# Mutating a minibinder against a Paenibacillus MarR family regulator

The target is a MarR family winged helix-turn-helix transcriptional regulator from Paenibacillus.

Target sequence: MSTDHKPDMPQINRALIEQIRENSARAVLFHQAIADEYGLNATDHKCLMFLSQGEGEGVTAGQLAELTGLTTGAVTSIIDRLEKAGFARREKDPNDRRKVIVRAIPEQVARIGERFRSIQDNTLKLLSRYSEQELQVILDFLQASNQMSMDEIERIHGKD

Starting binder sequence: SNEDILIYLSSMIQFSLSYINVLLFERADSDDDEDKEEIDKLIDEQLDHYKFFSEMYEKFEKKQ

Predicted structure:
């Protein structure tokens, strides 16, 4: 009884816990490096997706501010960054030459996705090293781990 | 292509989830309530990004 003071953890479990933390930290660094490649922050990427969602009709800065809940000044700065990076452009509204509209440049936006395609290819190559049965175990673990993270967030919020 | 936009959105989703996991580990390691409050603000910010990019992913996926 008294000699059983400290719970033993299998060495493999300790190693897995360490790799879960390392994998998350490495994923942040990797995705952050690619996302920052163009000088864009997360809010810039959000605005670019709003612009890309349309059917080719542009929006004004005021409309983008309404859609995002940001100030007009913040939206103007975002449009400047997107235009400088080549993902959007300002144009005159054909129906009102005094209005400036902002459009995404679809083929340039798609090039961001192309940047991530090589990673998808390398991931598929890595997955090919495992049997289907082994992949199913990895999948089950990853799905459960994702749910655990969401449950922890709910606990932190003190859900009402 | 639409596939490239979906890959782009998937990467933004993965970034937000990975960052949330890092923040949850940091929170678990902290004994300082002020530090935890700052971490919780960052978690909430990343959760908002995750929800936004996930909703956008669904919209682009439905356009196929």
């Amino acid at each position: 009884m008294s000699t059983d003071h400290k719970p033993d953890m299998p060495q493999i479990n300790r190693a897995l816990i360490e790799q879960i933390r390392e994998n998350s930290a490495r994923a942040v660094l990797f995705h952050q490096a690619i996302a920052d490649e163009y000088g864009l922050n997360a809010t810039d990427h959000k605005c670019l997706m709003f612009l890309s969602q349309g059917e080719g009709e542009g929006v004004t800065a005021g409309q983008l501010a309404e859609l995002t809940g940001l100030t007009t000044g913040a939206v103007t700065s975002i449009i400047d960054r997107l235009e400088k990076a080549g993902f959007a452009r300002r144009e005159k509204d054909p129906n009102d030459r005094r209005k400036v509209i902002v459009r995404a440049i679809p083929e340039q936006v798609a090039r961001i996705g192309e940047r991530f395609r090589s990673i998808q290819d390398n991931t598929l190559k890595l997955l090919s090293r495992y049997s289907e049965q082994e992949l199913q175990v990895i999948l089950d673990f990853l799905q459960a781990s994702n749910q655990m993270s969401m449950d922890e967030i709910e606990r932190i919020h003190g859900k009402d | 292509s639409n596939e490239d936009i979906l890959i782009y959105l998937s990467s933004m989703i993965q970034f937000s989830l990975s960052y949330i996991n890092v923040l949850l580990f940091e929170r678990a390691d902290s004994d300082d309530d002020e530090d935890k409050e700052e971490i919780d603000k960052l978690i909430d910010e990343q959760l908002d990004h995750y929800k936004f990019f996930s909703e956008m992913y669904e919209k682009f996926e439905k356009k196929q």

All structures and binding effects described here are computed, not measured.

## H49->D

Binder H49, in the second helix, rests against target A42 and K46. With H49->D, predicted affinity increases, and this design becomes the current lead. The aspartate forms a salt bridge with K46, while its binder neighbour D48 loses one. Position 49 may simply be the better place from which to offer that lysine a negative charge.

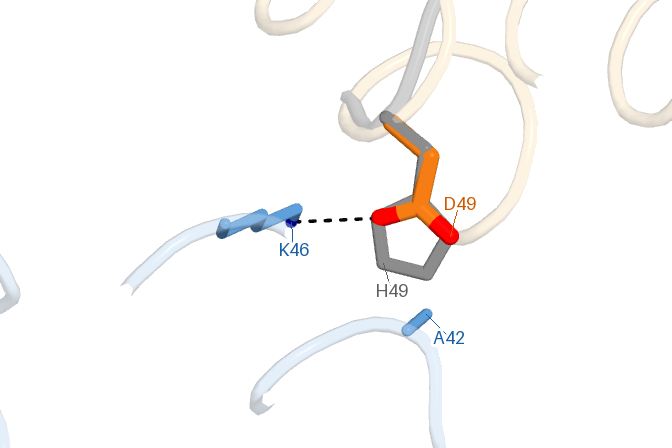
H49->D beside target A42 and K46, with the old side chain gray, the new one orange and target residues blue. Each close-up shows one of several predicted models, with close polar atoms joined by dashes; a bond that most other predictions lack is treated as absent in the text.

## Q14->E + D29->T

Binder Q14 grazes target H31, and binder D29 makes a salt bridge with target R21. Together, the mutations are predicted to be harmless, and the lead stays. E14 only brushes target A27 and H31, and T29 has no stable contact. The bridge seems dispensable, though a new hydrogen bond from binder N21 to target S24 may compensate.

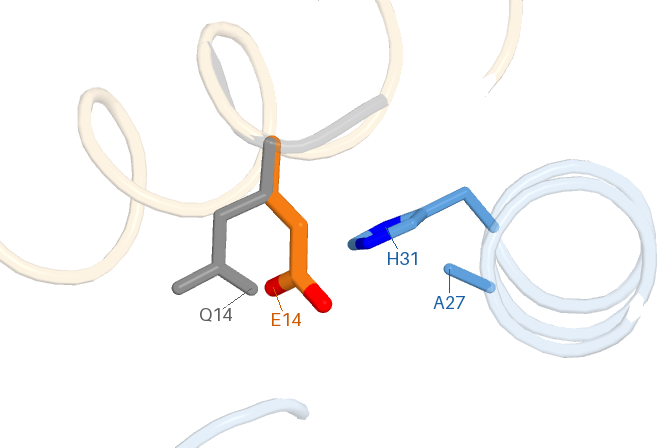
Q14->E with target A27 and H31.

## L9->I

In the first helix, binder L9 lies against target M49. Predicted affinity is about the same after L9->I, so leucine remains. Isoleucine keeps the contact, suggesting that either hydrophobic shape suits the methionine.

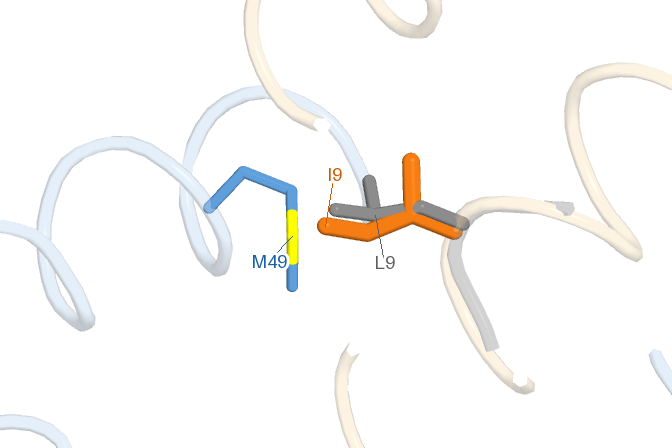
L9->I with target M49.

## L9->H + L24->F

Besides changing L9 next to target M49, this design replaces binder L24, which touches target S149 and I153. The modelled interface deteriorates, and both mutations are dropped. H9 adds a hydrogen bond to target Q53 and F24 reaches target E152, but several contacts elsewhere vanish, including binder N21's hydrogen bond to S149. The rings may disturb neighbouring packing, though neither can be blamed individually.

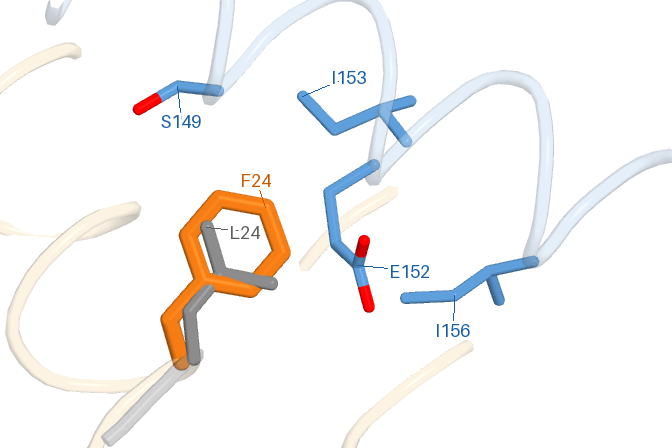
L24->F with target S149, E152, I153 and I156.

## F25->W

Binder F25 sits against target I20 and R21. F25->W is expected neither to help nor to hurt, and is not kept. Tryptophan retains R21 and trades I20 for target I17, apparently exchanging one hydrophobic contact for an equivalent one.

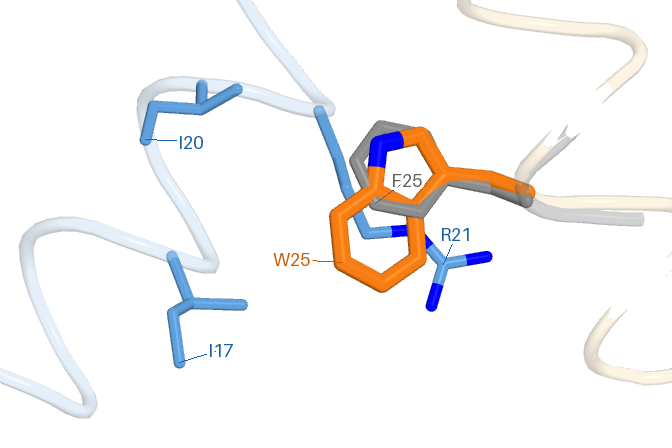
F25->W with target I17, I20 and R21.

## S11->G

In the current lead, binder S11 hydrogen-bonds to target H31 and touches target F116. S11->G is predicted to be helpful and joins the lead. Glycine hardly contacts either residue, and binder I7 shifts from target Q120 to R117. Removing the side chain might let the helix settle better, but the contacts offer no clear explanation.

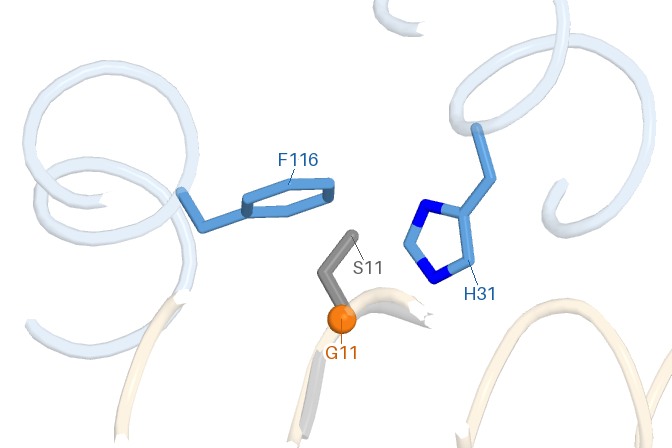
S11->G with target H31 and F116.

## D4->E + D49->F

Binder D4 touches target A110 and forms a salt bridge with target R117, while binder D49 pairs with target K46. Predicted affinity decreases, and the lead is unchanged. E4 preserves the aspartate's contacts but brings its charge near target E114. F49 leaves the lysine for target A42 and T43. Repulsion, the lost bridge to K46, or both could be responsible.

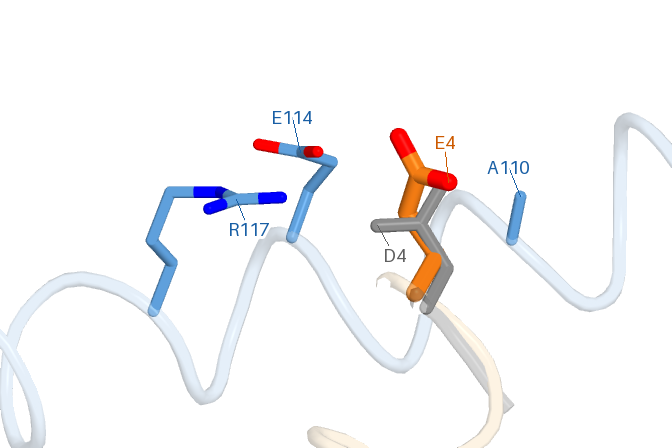
D4->E with target A110, E114 and R117.

## D4->L + K59->Y

Binder D4, beside target A110 and R117, changes along with binder K59, which only skims target Q53. The modelled interface improves, making this the current lead. L4 gives up the salt bridge but fits against target A110, G113 and E114. Y59 lies along Q53 and hydrogen-bonds to the backbone of target G54. Leucine may suit a spot bordered by an acid, and tyrosine may secure the loop, but their contributions cannot be separated.

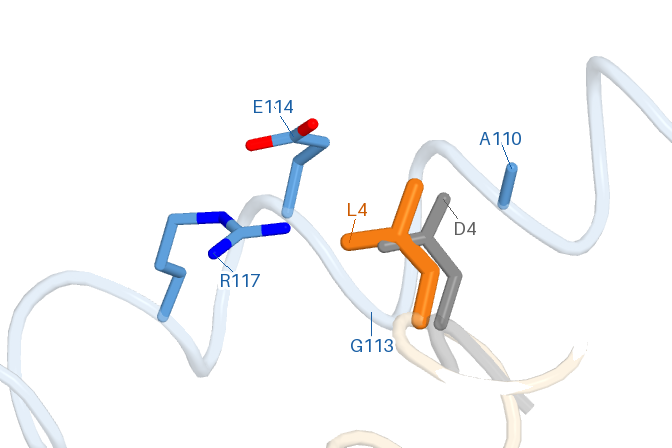
D4->L with target A110, G113, E114 and R117.

## Y59->K + F60->W

Binder Y59 holds target Q53 and G54, and binder F60 rests on target S52 and Q53. This pair of mutations is expected to hurt and is discarded. The restored lysine scarcely reaches Q53, W60 keeps only S52, and binder K63 loses its salt bridge to target E55. The binder's end probably grips this loop less well, through either mutation or both.

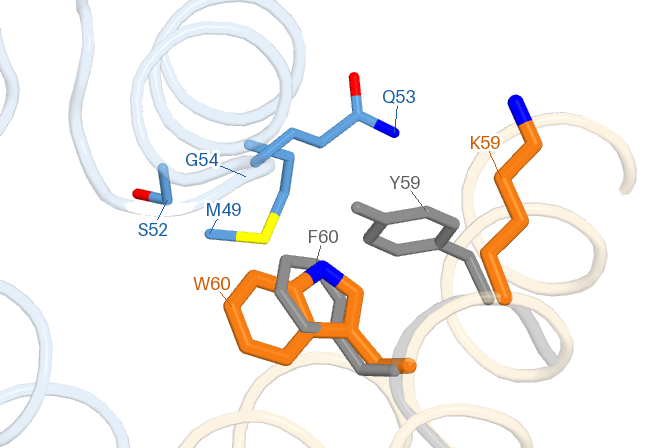
F60->W and Y59->K with target M49, S52, Q53 and G54.

## D49->V

Binder D49 supplies the salt bridge to target K46. Predicted affinity decreases with D49->V, so aspartate stays. Valine merely grazes target A42. With no other contacts changing, the missing interaction with the lysine is the likely cause.

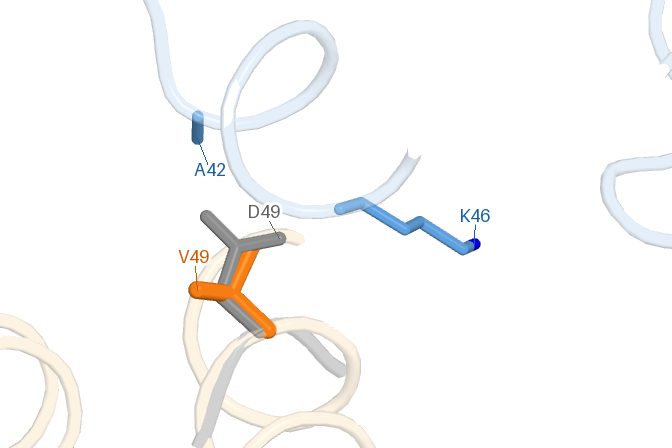
D49->V with target A42 and K46.

## F60->L

Here binder F60, against target S52 and Q53, changes alone. The modelled interface deteriorates sharply, and the lead keeps phenylalanine. Leucine finds no lasting contact, and binder I5 and L47 lose touch with target M49 and M150, respectively. The ring's reach and flat face may help seat the whole binder.

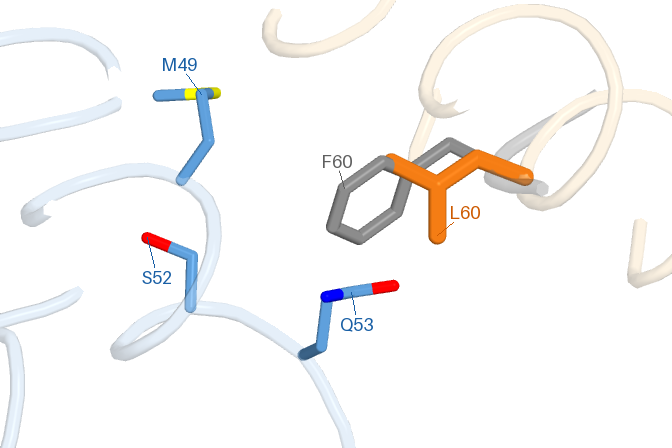
F60->L with target M49, S52 and Q53.

## Y8->F

Binder Y8 hydrogen-bonds to target H45 and nestles among target L48, M49, V109 and I112. Y8->F is predicted to be harmful and is left behind. The ring gains target F116 but loses L48, V109 and the hydrogen bond. Tyrosine's hydroxyl probably both satisfies the histidine and positions the ring in this largely hydrophobic pocket.

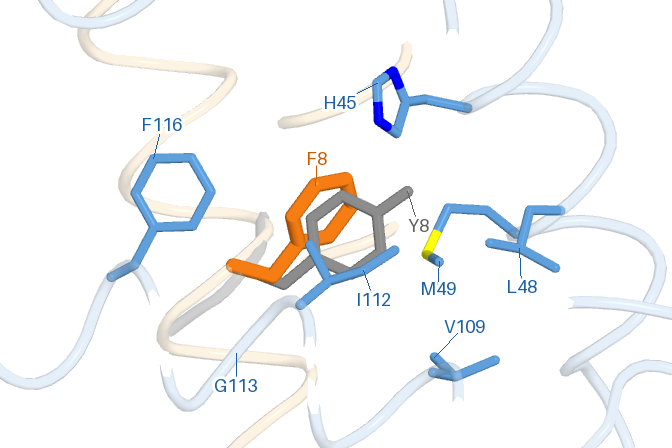
Y8->F with target H45, L48, M49, V109, I112, G113 and F116.

## F25->M

Binder F25 again starts against target I20 and R21. F25->M leaves predicted affinity essentially unchanged and is not adopted. Methionine touches only R21. Taken with the tryptophan result, this suggests that the site accepts various large hydrophobic side chains.

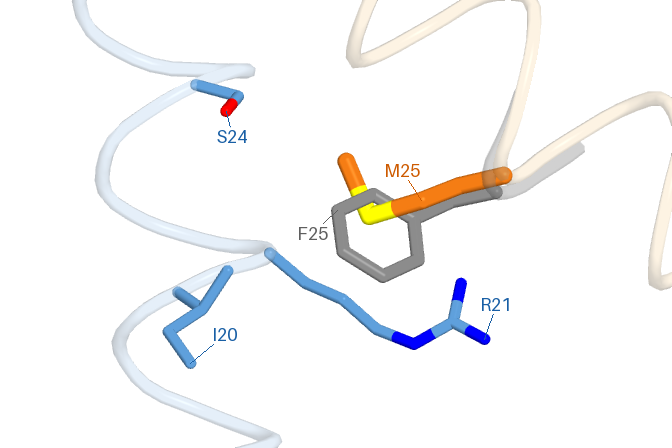
F25->M with target I20, R21 and S24.

## D49->A

This design trims binder D49, the partner of target K46, to alanine. The mutation is expected to hurt, and the lead stands. A49 makes no persistent contact. Since small, branched and aromatic replacements all appear in designs with lower predicted affinity, charge probably matters more here than size.

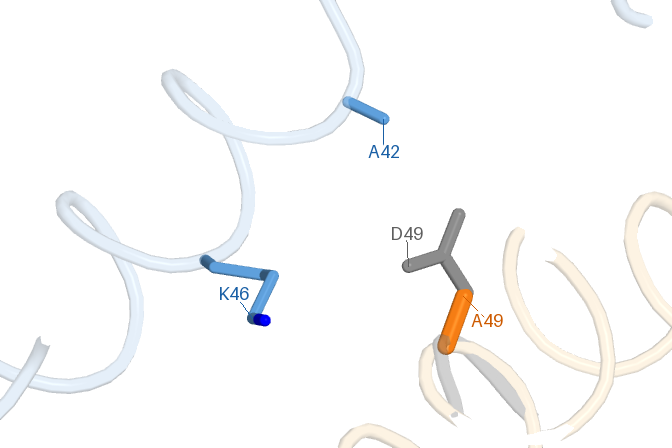
D49->A with target A42 and K46.

## L24->M + F60->Y

Binder L24 contacts target S149 and I153, and binder F60 contacts target S52 and Q53. Predicted affinity decreases, so neither mutation is carried forward. M24 leaves S149 and touches target E152, I153 and I156. Y60 replaces close packing with hydrogen bonds to the backbone of S52 and Q53. Either rearrangement could account for the loss.

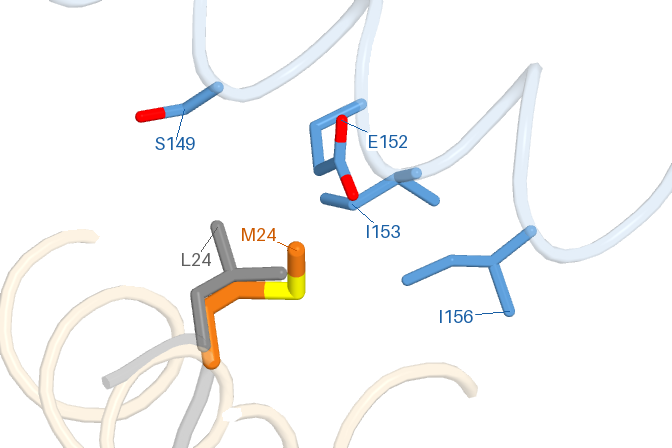
L24->M with target S149, E152, I153 and I156.

## N21->Y

Binder N21 makes a hydrogen bond to target S149. With N21->Y the modelled interface is about as good as before, and asparagine stays. Tyrosine leans on S149 and hydrogen-bonds to target S145 and N146, while binder K63 loses its bridge to target E55. Extra hydrogen bonds may gain little because they replace bonds to water.

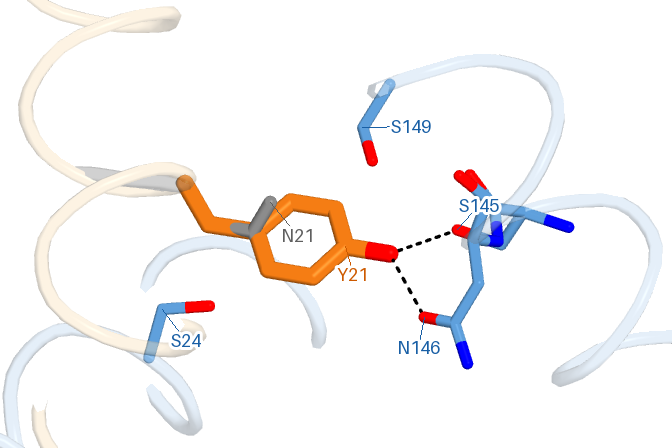
N21->Y with target S24, S145, N146 and S149.

## Y19->F + N21->E

Binder Y19 lies against target V28, and binder N21 bonds to target S149. The combination is predicted to be harmless, leaving the lead as it is. F19 keeps the valine contact and E21 keeps the hydrogen bond. Unlike Y8, this tyrosine seems not to need its hydroxyl.

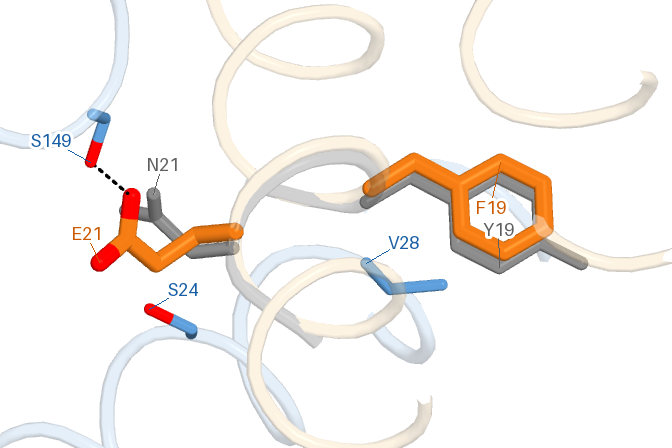
N21->E and Y19->F with target S24, V28 and S149.

## I7->W

Binder I7 touches target F116, R117 and Q120. Predicted affinity holds steady with I7->W, which is not kept. Tryptophan exchanges F116 for target G113 while retaining the others, so its added bulk appears to be accommodated without benefit.

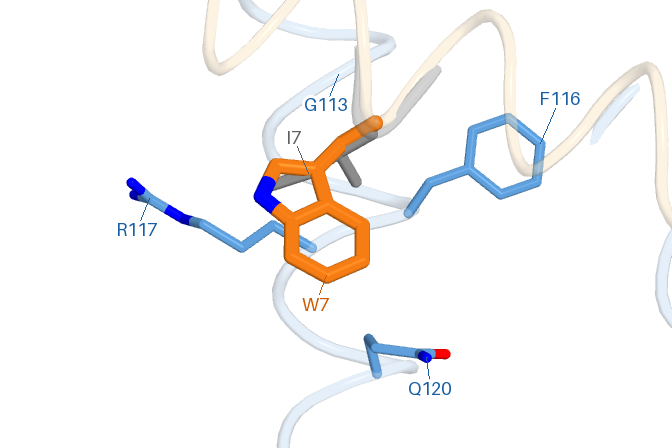
I7->W with target G113, F116, R117 and Q120.

## L24->M

Binder L24, next to target S149 and I153, now changes to methionine alone. No real effect on affinity is predicted, and the lead is retained. M24 again touches target E152, I153 and I156. This points to F60->Y as the likely problem in the earlier pair, where backbone hydrogen bonds apparently could not replace phenylalanine's packing.

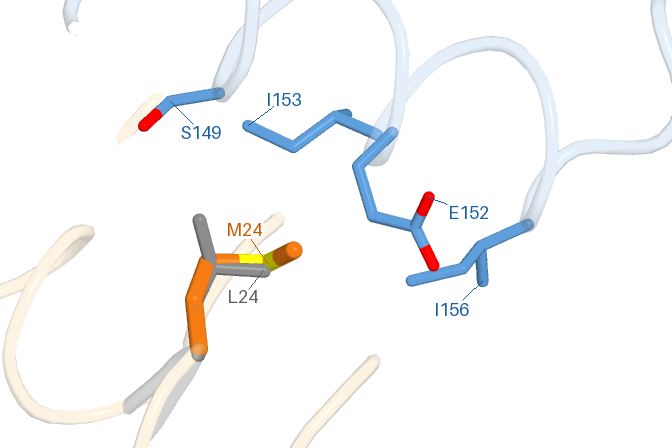
L24->M alone, with target S149, E152, I153 and I156.

## The final design

The best design carries D4->L + S11->G + H49->D + K59->Y. Its predicted affinity is far higher than the starting binder's, and its interface is modelled with confidence.

Final binder sequence: SNELILIYLSGMIQFSLSYINVLLFERADSDDDEDKEEIDKLIDEQLDDYKFFSEMYEYFEKKQ

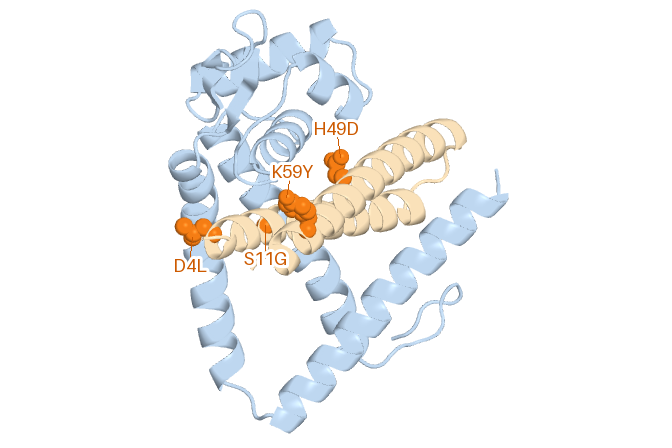
The final complex, with the target pale blue, the binder pale orange and side chains that differ from the start as orange spheres.

## What this target wants from a binder

The predictions most clearly favor phenylalanine at binder position 60 against target S52 and Q53, tyrosine at 8 bonded to target H45, and aspartate at 49 paired with target K46. They also favor glycine over serine at 11, for unclear reasons, and leucine at 4 together with tyrosine at 59.

In the model, binder I5, L9, F52, F53 and M56 surround target M49, binder F15 and Y19 cover target V28, and binder L24 and I43 meet target I153. These largely nonpolar contacts look worth preserving, although most were not mutated. Binder positions 7, 9, 19, 24 and 25 tolerate at least one other hydrophobic side chain, and 21 accepts several hydrogen-bonding ones.

The predictions argue against removing the charge at binder position 49, dropping the hydroxyl at 8, or replacing F60, especially with leucine. They also disfavor L9->H + L24->F as a pair, and show no dependable reward for simply adding bulk or hydrogen bonds.